The surface covered by this binder lies across two helices of a DNA-binding response regulator from Bacteroidota and the short loops leading into them. Isoleucines, valines, a proline and a methionine make it largely hydrophobic, with charged side chains, several of them arginines, set among and around them.

The target sequence: MNEVPAKNILIVEDDDIMLKVVERILKREGYGVEIARDGKEALQKVQDNKYALIITDLMMPYANGFEIISKVNGNAEKRTPVIILSSLGNEDSIMEGFKMGADDFLRKPVMVGELVIRVKRLIDQNK

The starting binder, a 63-residue miniprotein with two helices: SSERLSARDRERLAEYAEYQKENYEEQREYQRNNLGLSESEEESLEREFRDFVEDLEELLREQ

Backbone model:
Amino acid sequence: MNEVPAKNILIVEDDDIMLKVVERILKREGYGVEIARDGKEALQKVQDNKYALIITDLMMPYANGFEIISKVNGNAEKRTPVIILSSLGNEDSIMEGFKMGADDFLRKPVMVGELVIRVKRLIDQNK
Amino acid sequence: SSERLSARDRERLAEYAEYQKENYEEQREYQRNNLGLSESEEESLEREFRDFVEDLEELLREQ
């Protein structure tokens, strides 16, 4: 049997520690991980590549997570599920992200089990 | 071994590991009430928590 390619996840976050933590968790689970530190880099990567899942902060300078959600939802060929990564107190922004088509959210600081279970459920759902 | 953490990064990771331990029970109750966890998912969450915290603490000791 041929080896199945690793499912690649894009993480969009400018906080170095949150990036390291999320990347470490996901790689431990066998996923490939790519990183974008701002929305402009993320939009370029989404344009150039297909991901199994995108995890994105909404509140970044310049291009923000709403633009990423909008870009992914505008692609009629294959939608990529999106998890919003959110700080406490951002309920209105989370609701707006869902209206734009986000699939789930995670609150910072991320709990390891919640990240893993939500990622697995979304990736399995979109096979 | 080419990846060394700064003193600030080590401190933040240690705080994150402590946050995991201090908040595990409350987060498990939240997940139980909101995610409809199966017994196998509950066992998996327990194992993932333990293994990840041990992994982080080992990383910090190696620095």

All structures here were computed, and every effect on binding came from a calculation on the interface, not from a measurement. Each mutant was built on the best design so far, the template, and compared with it.

The first mutation, L35P, was predicted to destabilize the complex severely. Leu35, at the end of the binder's first helix, had rested against the target's Arg118 and made a backbone hydrogen bond to Arg121. The mutant could not be placed reliably on the target. Proline lacks an amide hydrogen and restricts the backbone, so it may have distorted the turn that made these contacts.

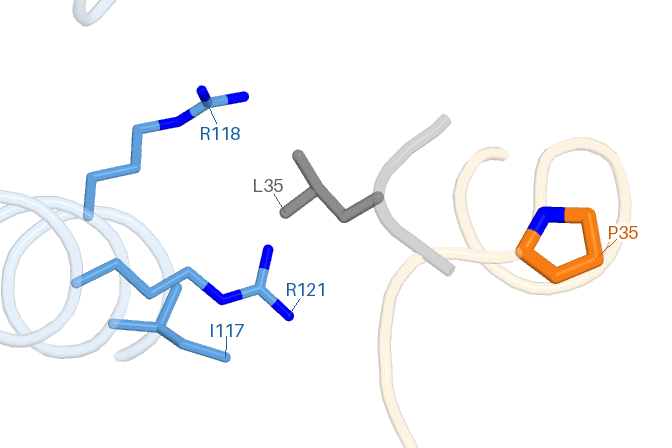
L35P laid onto the template's pose, with the old side chain gray, the new one orange, and target residues Ile117, Arg118 and Arg121 blue. In every panel, a dashed line is a polar contact in that particular model; the text counts only contacts that most of the models share.

With L45D, predicted binding was weaker. Leu45, on the binder's second helix, had lain over the target's Gly113. No dependable pose emerged for the mutant, but a plausible cost was pressing a carboxylate against a spot where it would lose water and find no compensating charge.

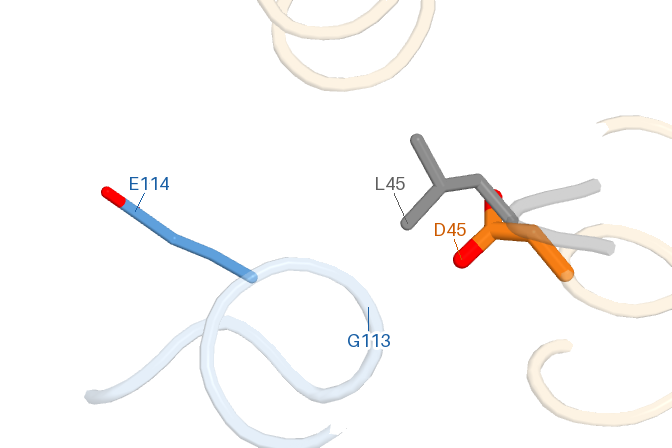
L45D beside the target's Gly113 and Glu114.

F52V was strongly disfavored by the calculation. The ring of Phe52, further along the second helix, had covered the target's Ile25 and Val112. The mutant's position was uncertain, though valine may simply have been too short to bridge these two hydrophobic residues.

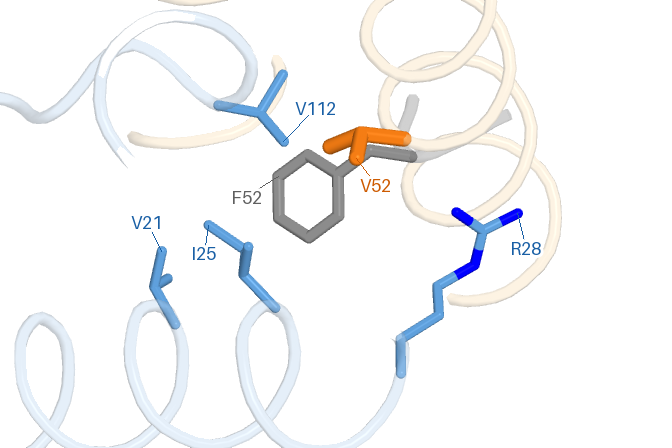
F52V laid onto the template's pose, near the target's Val21, Ile25, Arg28 and Val112.

The L35M mutant was predicted to bind more tightly and became the template. Met35 kept leucine's contact with the target's Arg118 and the backbone hydrogen bond to Arg121, and it also reached Ile117. The longer, unbranched side chain probably settled more easily onto this hydrophobic part of the target helix.

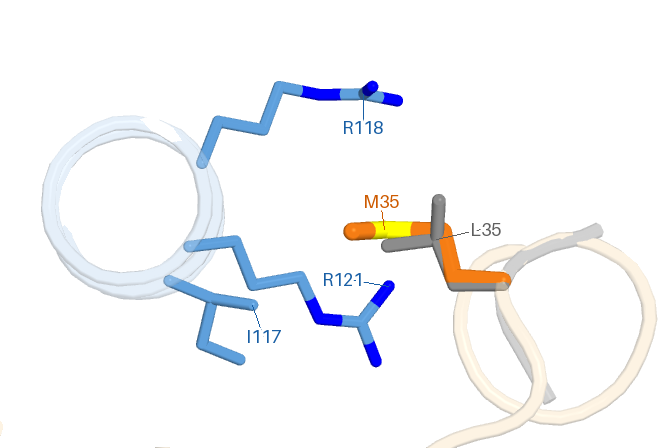
L35M against the target's Ile117, Arg118 and Arg121.

L37A weakened predicted binding. Leu37, in the loop joining the binder's helices, had leaned on the target's Ile117, whereas alanine only grazed Ile117 and Arg121. Elsewhere, binder Leu45 picked up target Val116, and binder Gln31 lost target Glu114. The loop seemed to need a sizeable side chain to help cover Ile117.

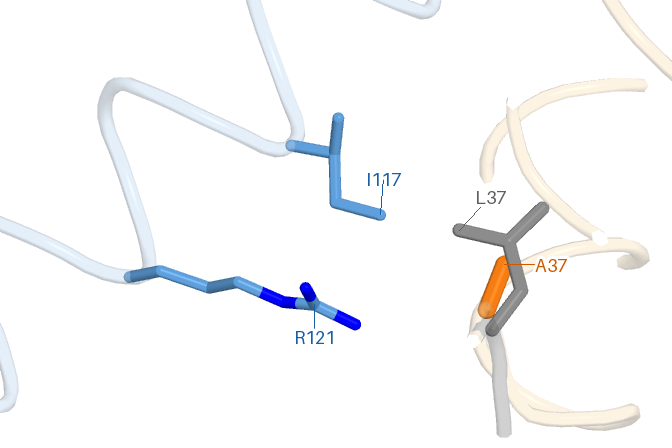
L37A near the target's Ile117 and Arg121.

For E41M, predicted binding was much weaker. Glu41, early in the binder's second helix, had lain against the target's Ile117 while forming a salt bridge with Arg121. Methionine made no lasting contact, and the binder's Gln31 and Met35 lost the target's Glu114 and Arg118, respectively, although binder Gln27 reached Glu114. Losing the charge pair apparently loosened the surrounding region.

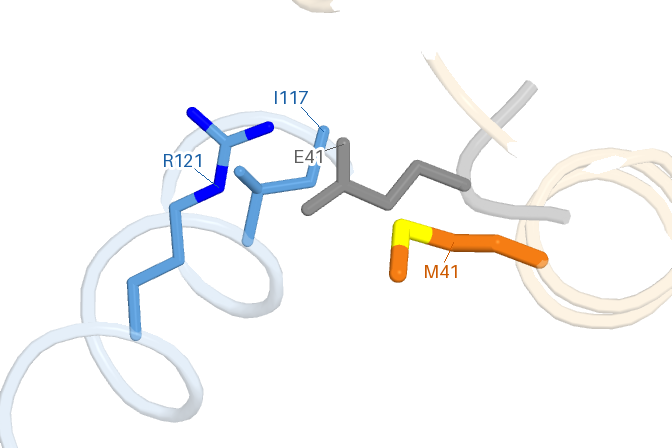
E41M with the target's Ile117 and Arg121.

D9E was favored by the calculation and was carried forward. On the binder's first helix, Glu9 touched the target's Ile17 as aspartate had, and added a salt bridge to Lys20, presumably thanks to its extra methylene group. The benefit may have been shared with other new contacts: binder Glu3 paired with target Arg24, binder Leu13 met target Lys20, and the backbone of binder Gly36 hydrogen-bonded to target Arg121.

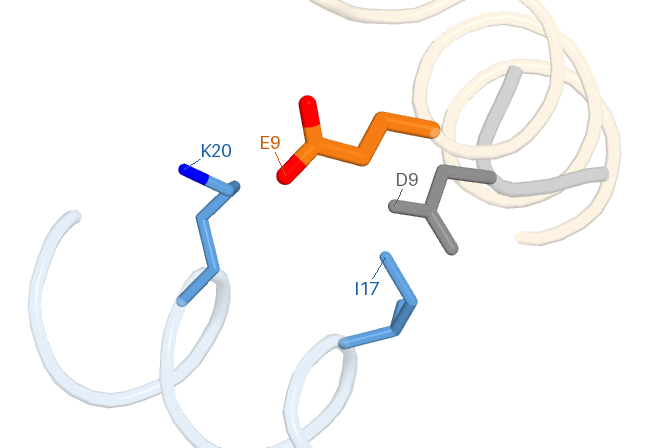
D9E beside the target's Ile17 and Lys20.

The R12W mutant was predicted to bind far more weakly. Arg12, on the first helix, had combined contact with the target's Ile17 and a salt bridge to Asp15. Tryptophan spread over Ile17, Met18 and Val21 but gave up that bridge, and among other shifts, binder Glu3 lost its pairing with target Lys20. The added hydrophobic contact seemingly could not replace a positive charge beside this acidic patch.

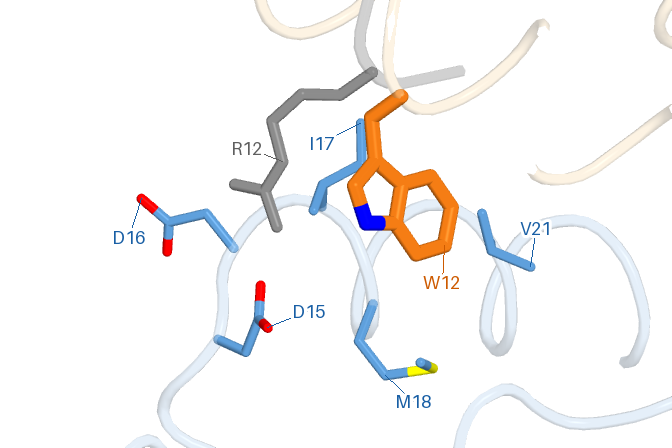
R12W among the target's Asp15, Asp16, Ile17, Met18 and Val21.

L59I was predicted to destabilize the complex greatly. Leu59, late in the second helix, had only brushed the target's Arg24, and the mutant gave no trustworthy pose, so the contacts did not explain the result. Isoleucine branches closer to the backbone and might have disturbed the binder's own fold.

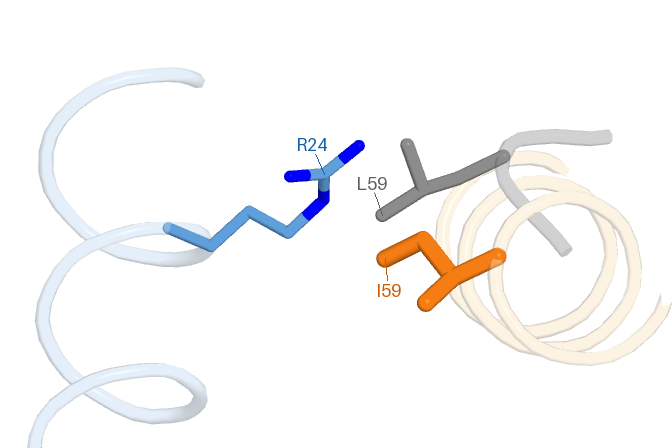
L59I near the target's Arg24.

L45A and E48A, made together on the second helix, were predicted to stabilize the complex, and both entered the template. Ala45 still touched the target's Gly113 and Ile117. Ala48 still touched Val116, without the negative charge that Glu48 had held near the target's Glu29. Binder Arg47 now paired with Glu29 and binder Met35 reached target Glu114, while contacts with the target's Met111 and Arg24 slipped elsewhere. Relief of repulsion and alanine's preference for helices could both have helped, but neither mutation was tested alone.

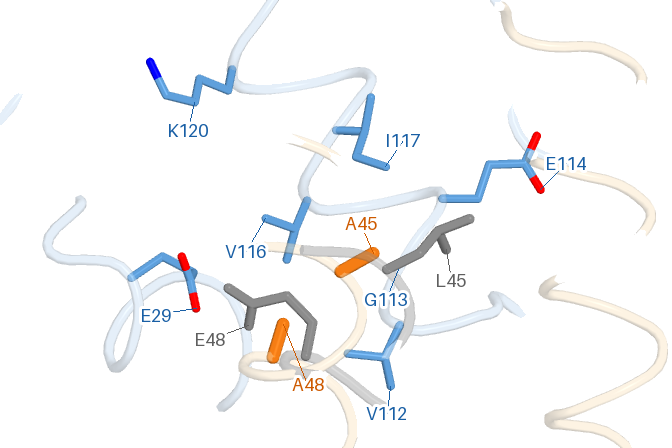
L45A and E48A with target residues including Glu29, Gly113, Val116 and Ile117.

The calculation disfavored S2L. Ser2, in the binder's N-terminal loop, had made no persistent contact, whereas leucine settled on the target's Lys20. Among other changes, however, the binder's Leu5 and Leu13 both lost that same lysine. The new contact may have come at the expense of more useful ones.

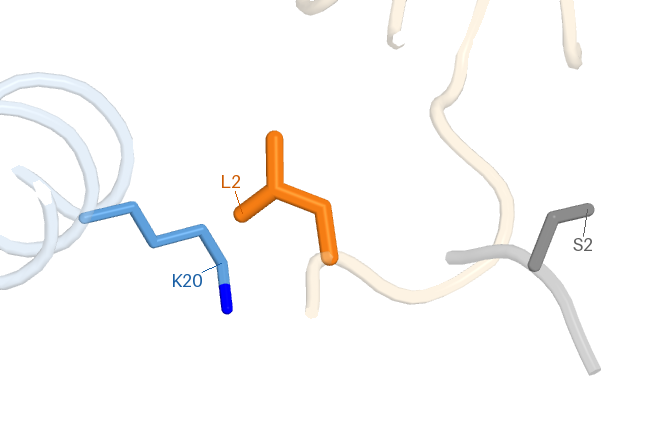
S2L at the target's Lys20, with the old binder laid onto the new pose.

Combining Q31A with M35L left predicted binding about the same, and the template was retained. On the first helix, Gln31 had only skimmed the target's Met111, Gly113 and Glu114, and alanine made no regular contact. Leu35 kept the target's Arg118 and the backbone bond to Arg121 but lacked methionine's reach to Glu114 and Ile117. Either Ala31 offset that loss or methionine mattered less in this background; the pair could not show which.

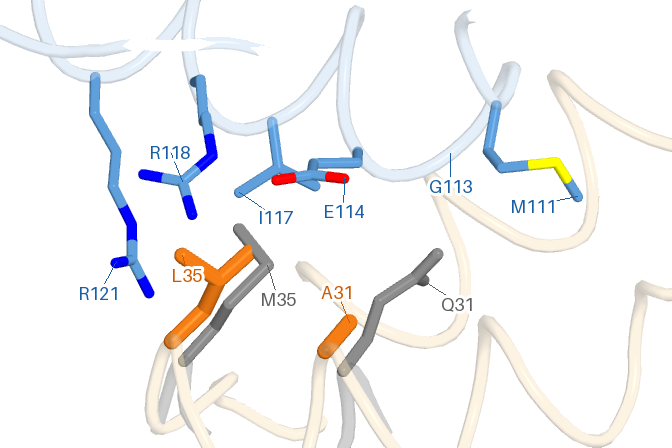
Q31A and M35L with the target's Met111, Gly113, Glu114, Ile117, Arg118 and Arg121.

With F52I, predicted binding was stronger, and this mutant became the template. Ile52 held on to the target's Ile25 and Val112 and exchanged Val21 for Arg24. The gain came even though binder Leu5 lost target Lys20 and binder Asp55 lost a salt bridge to target Arg28. An aromatic ring was evidently unnecessary. Isoleucine's extra carbon may have supplied the reach that valine lacked, although valine had been tried on an earlier template.

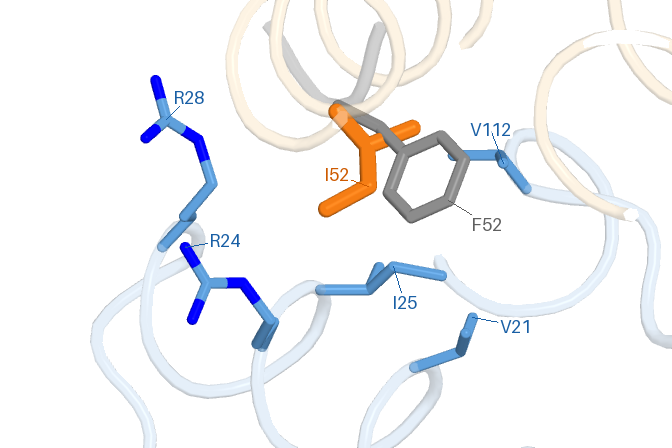
F52I among the target's Val21, Arg24, Ile25, Arg28 and Val112.

E41D made no appreciable difference to predicted binding and was not adopted. Though shorter than glutamate, Asp41 preserved both the contact with the target's Ile117 and the salt bridge to Arg121, suggesting that charge mattered more here than length.

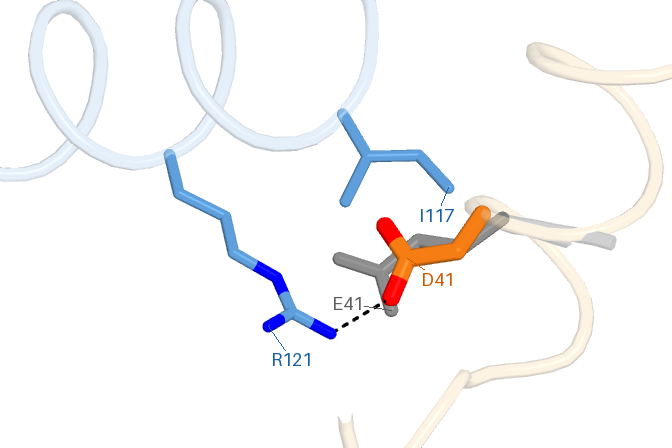
E41D beside the target's Ile117 and Arg121.

The E41A mutant was predicted to bind more weakly. Alanine maintained neither of glutamate's contacts, and the losses spread: the binder's Met35, Gly36 and Ala48 let go of the target's Glu114, Arg121 and Val116, respectively. The acid may have been holding Arg121 where the binder's loop could also bond to it.

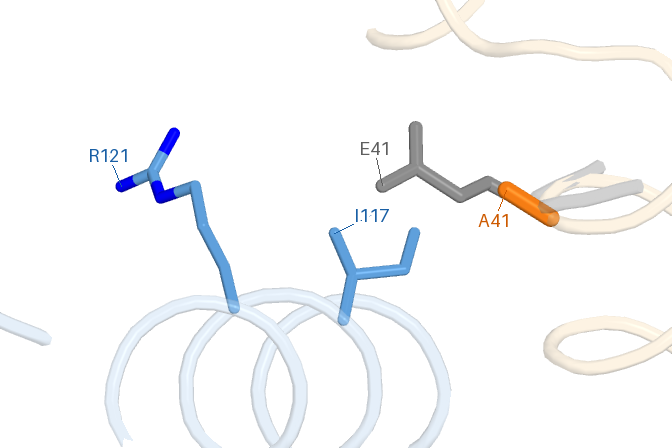
E41A near the target's Ile117 and Arg121.

E41I was heavily disfavored by the calculation. Isoleucine still touched the target's Ile117 but could not pair with Arg121. Despite some new contacts elsewhere, binder Met35 lost target Glu114 and Arg118, and binder Gly36 lost its bond to Arg121. Like methionine, isoleucine cost more than alanine had, so nonpolar bulk probably added a penalty beyond the missing charge.

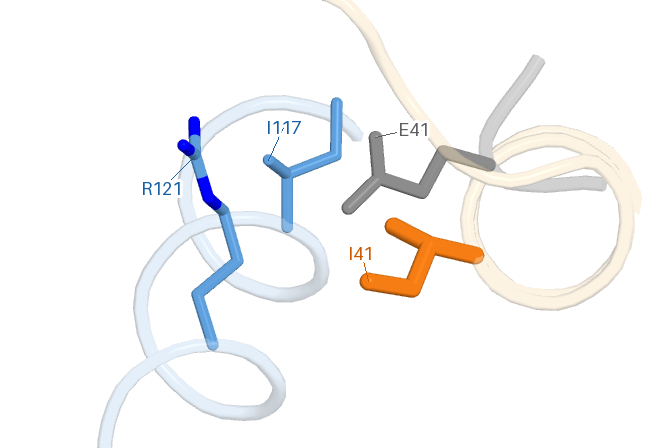
E41I with the target's Ile117 and Arg121.

Q20W was roughly neutral in the calculation and was not kept. Gln20, midway along the first helix, had hydrogen-bonded to the backbone of the target's Val110 and Val112 while touching Met111 and Val112. Tryptophan kept the Val110 bond and lay against Val21, Ile25 and Val112. Its binder neighbors gained some contacts, but Tyr16 lost its own bond to target Val110 and Tyr19 left target Met111. Extra hydrophobic burial appeared to balance the lost hydrogen bonds.

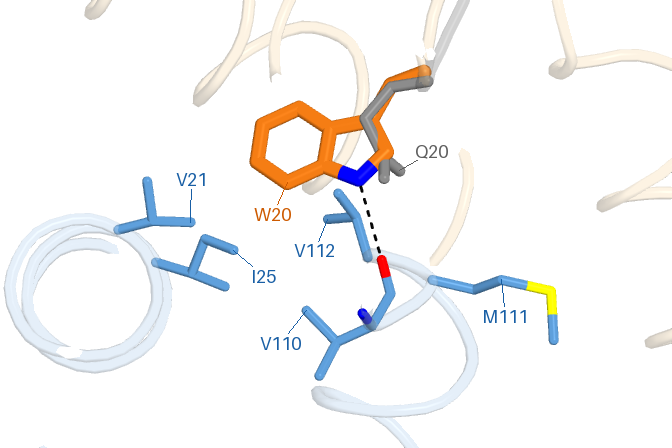
Q20W among the target's Val21, Ile25, Val110, Met111 and Val112.

The best design overall carried D9E, L35M, L45A, E48A and F52I. It was predicted to bind far more tightly than the starting binder, and its interface was modelled with confidence.

Its sequence: SSERLSARERERLAEYAEYQKENYEEQREYQRNNMGLSESEEESAERAFRDIVEDLEELLREQ

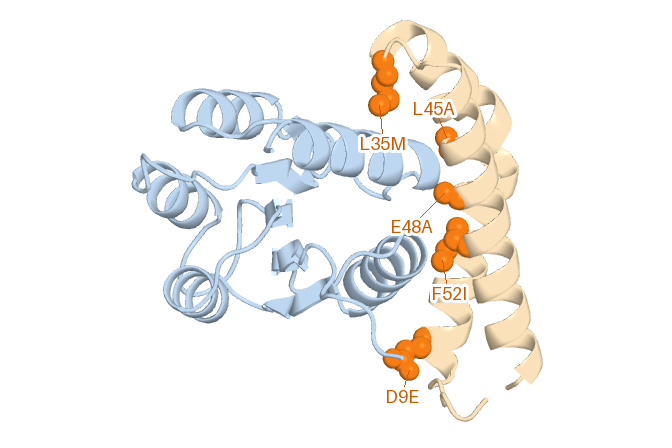
The final complex, with the target pale blue, the binder pale orange, and the side chains that differ from the start as orange spheres.

On this target, the predictions favored hydrophobic contact anchored by charge pairs. The clearest preference was for an acid at binder position 41, either glutamate or aspartate, facing the target's Arg121. At position 12, arginine beside the target's Asp15 and Asp16 was much preferred to tryptophan. Glutamate was favored at position 9, although its bridge to target Lys20 did not persist in the final model. Between these sites, the binder's Tyr16, Tyr19 and Gln20 covered the target from Pro109 to Val112, with Tyr16 and Gln20 hydrogen-bonding to its backbone. Of these three, only position 20 was varied, and it tolerated tryptophan.

For the nonpolar contacts, the calculation favored isoleucine at binder position 52 against the target's Ile25 and Val112, and leucine at 37 and, less decisively, methionine at 35 around the target's Ile117. Alanines at 45 and 48 were favored as a pair. The predictions argued against proline at 35, aspartate at 45, nonpolar residues at 41, and shrinking 37 to alanine or 52 to valine. They also urged care at the margins, where leucine at 2 and isoleucine at 59 were disfavored even though the original residues had little or no contact with the target.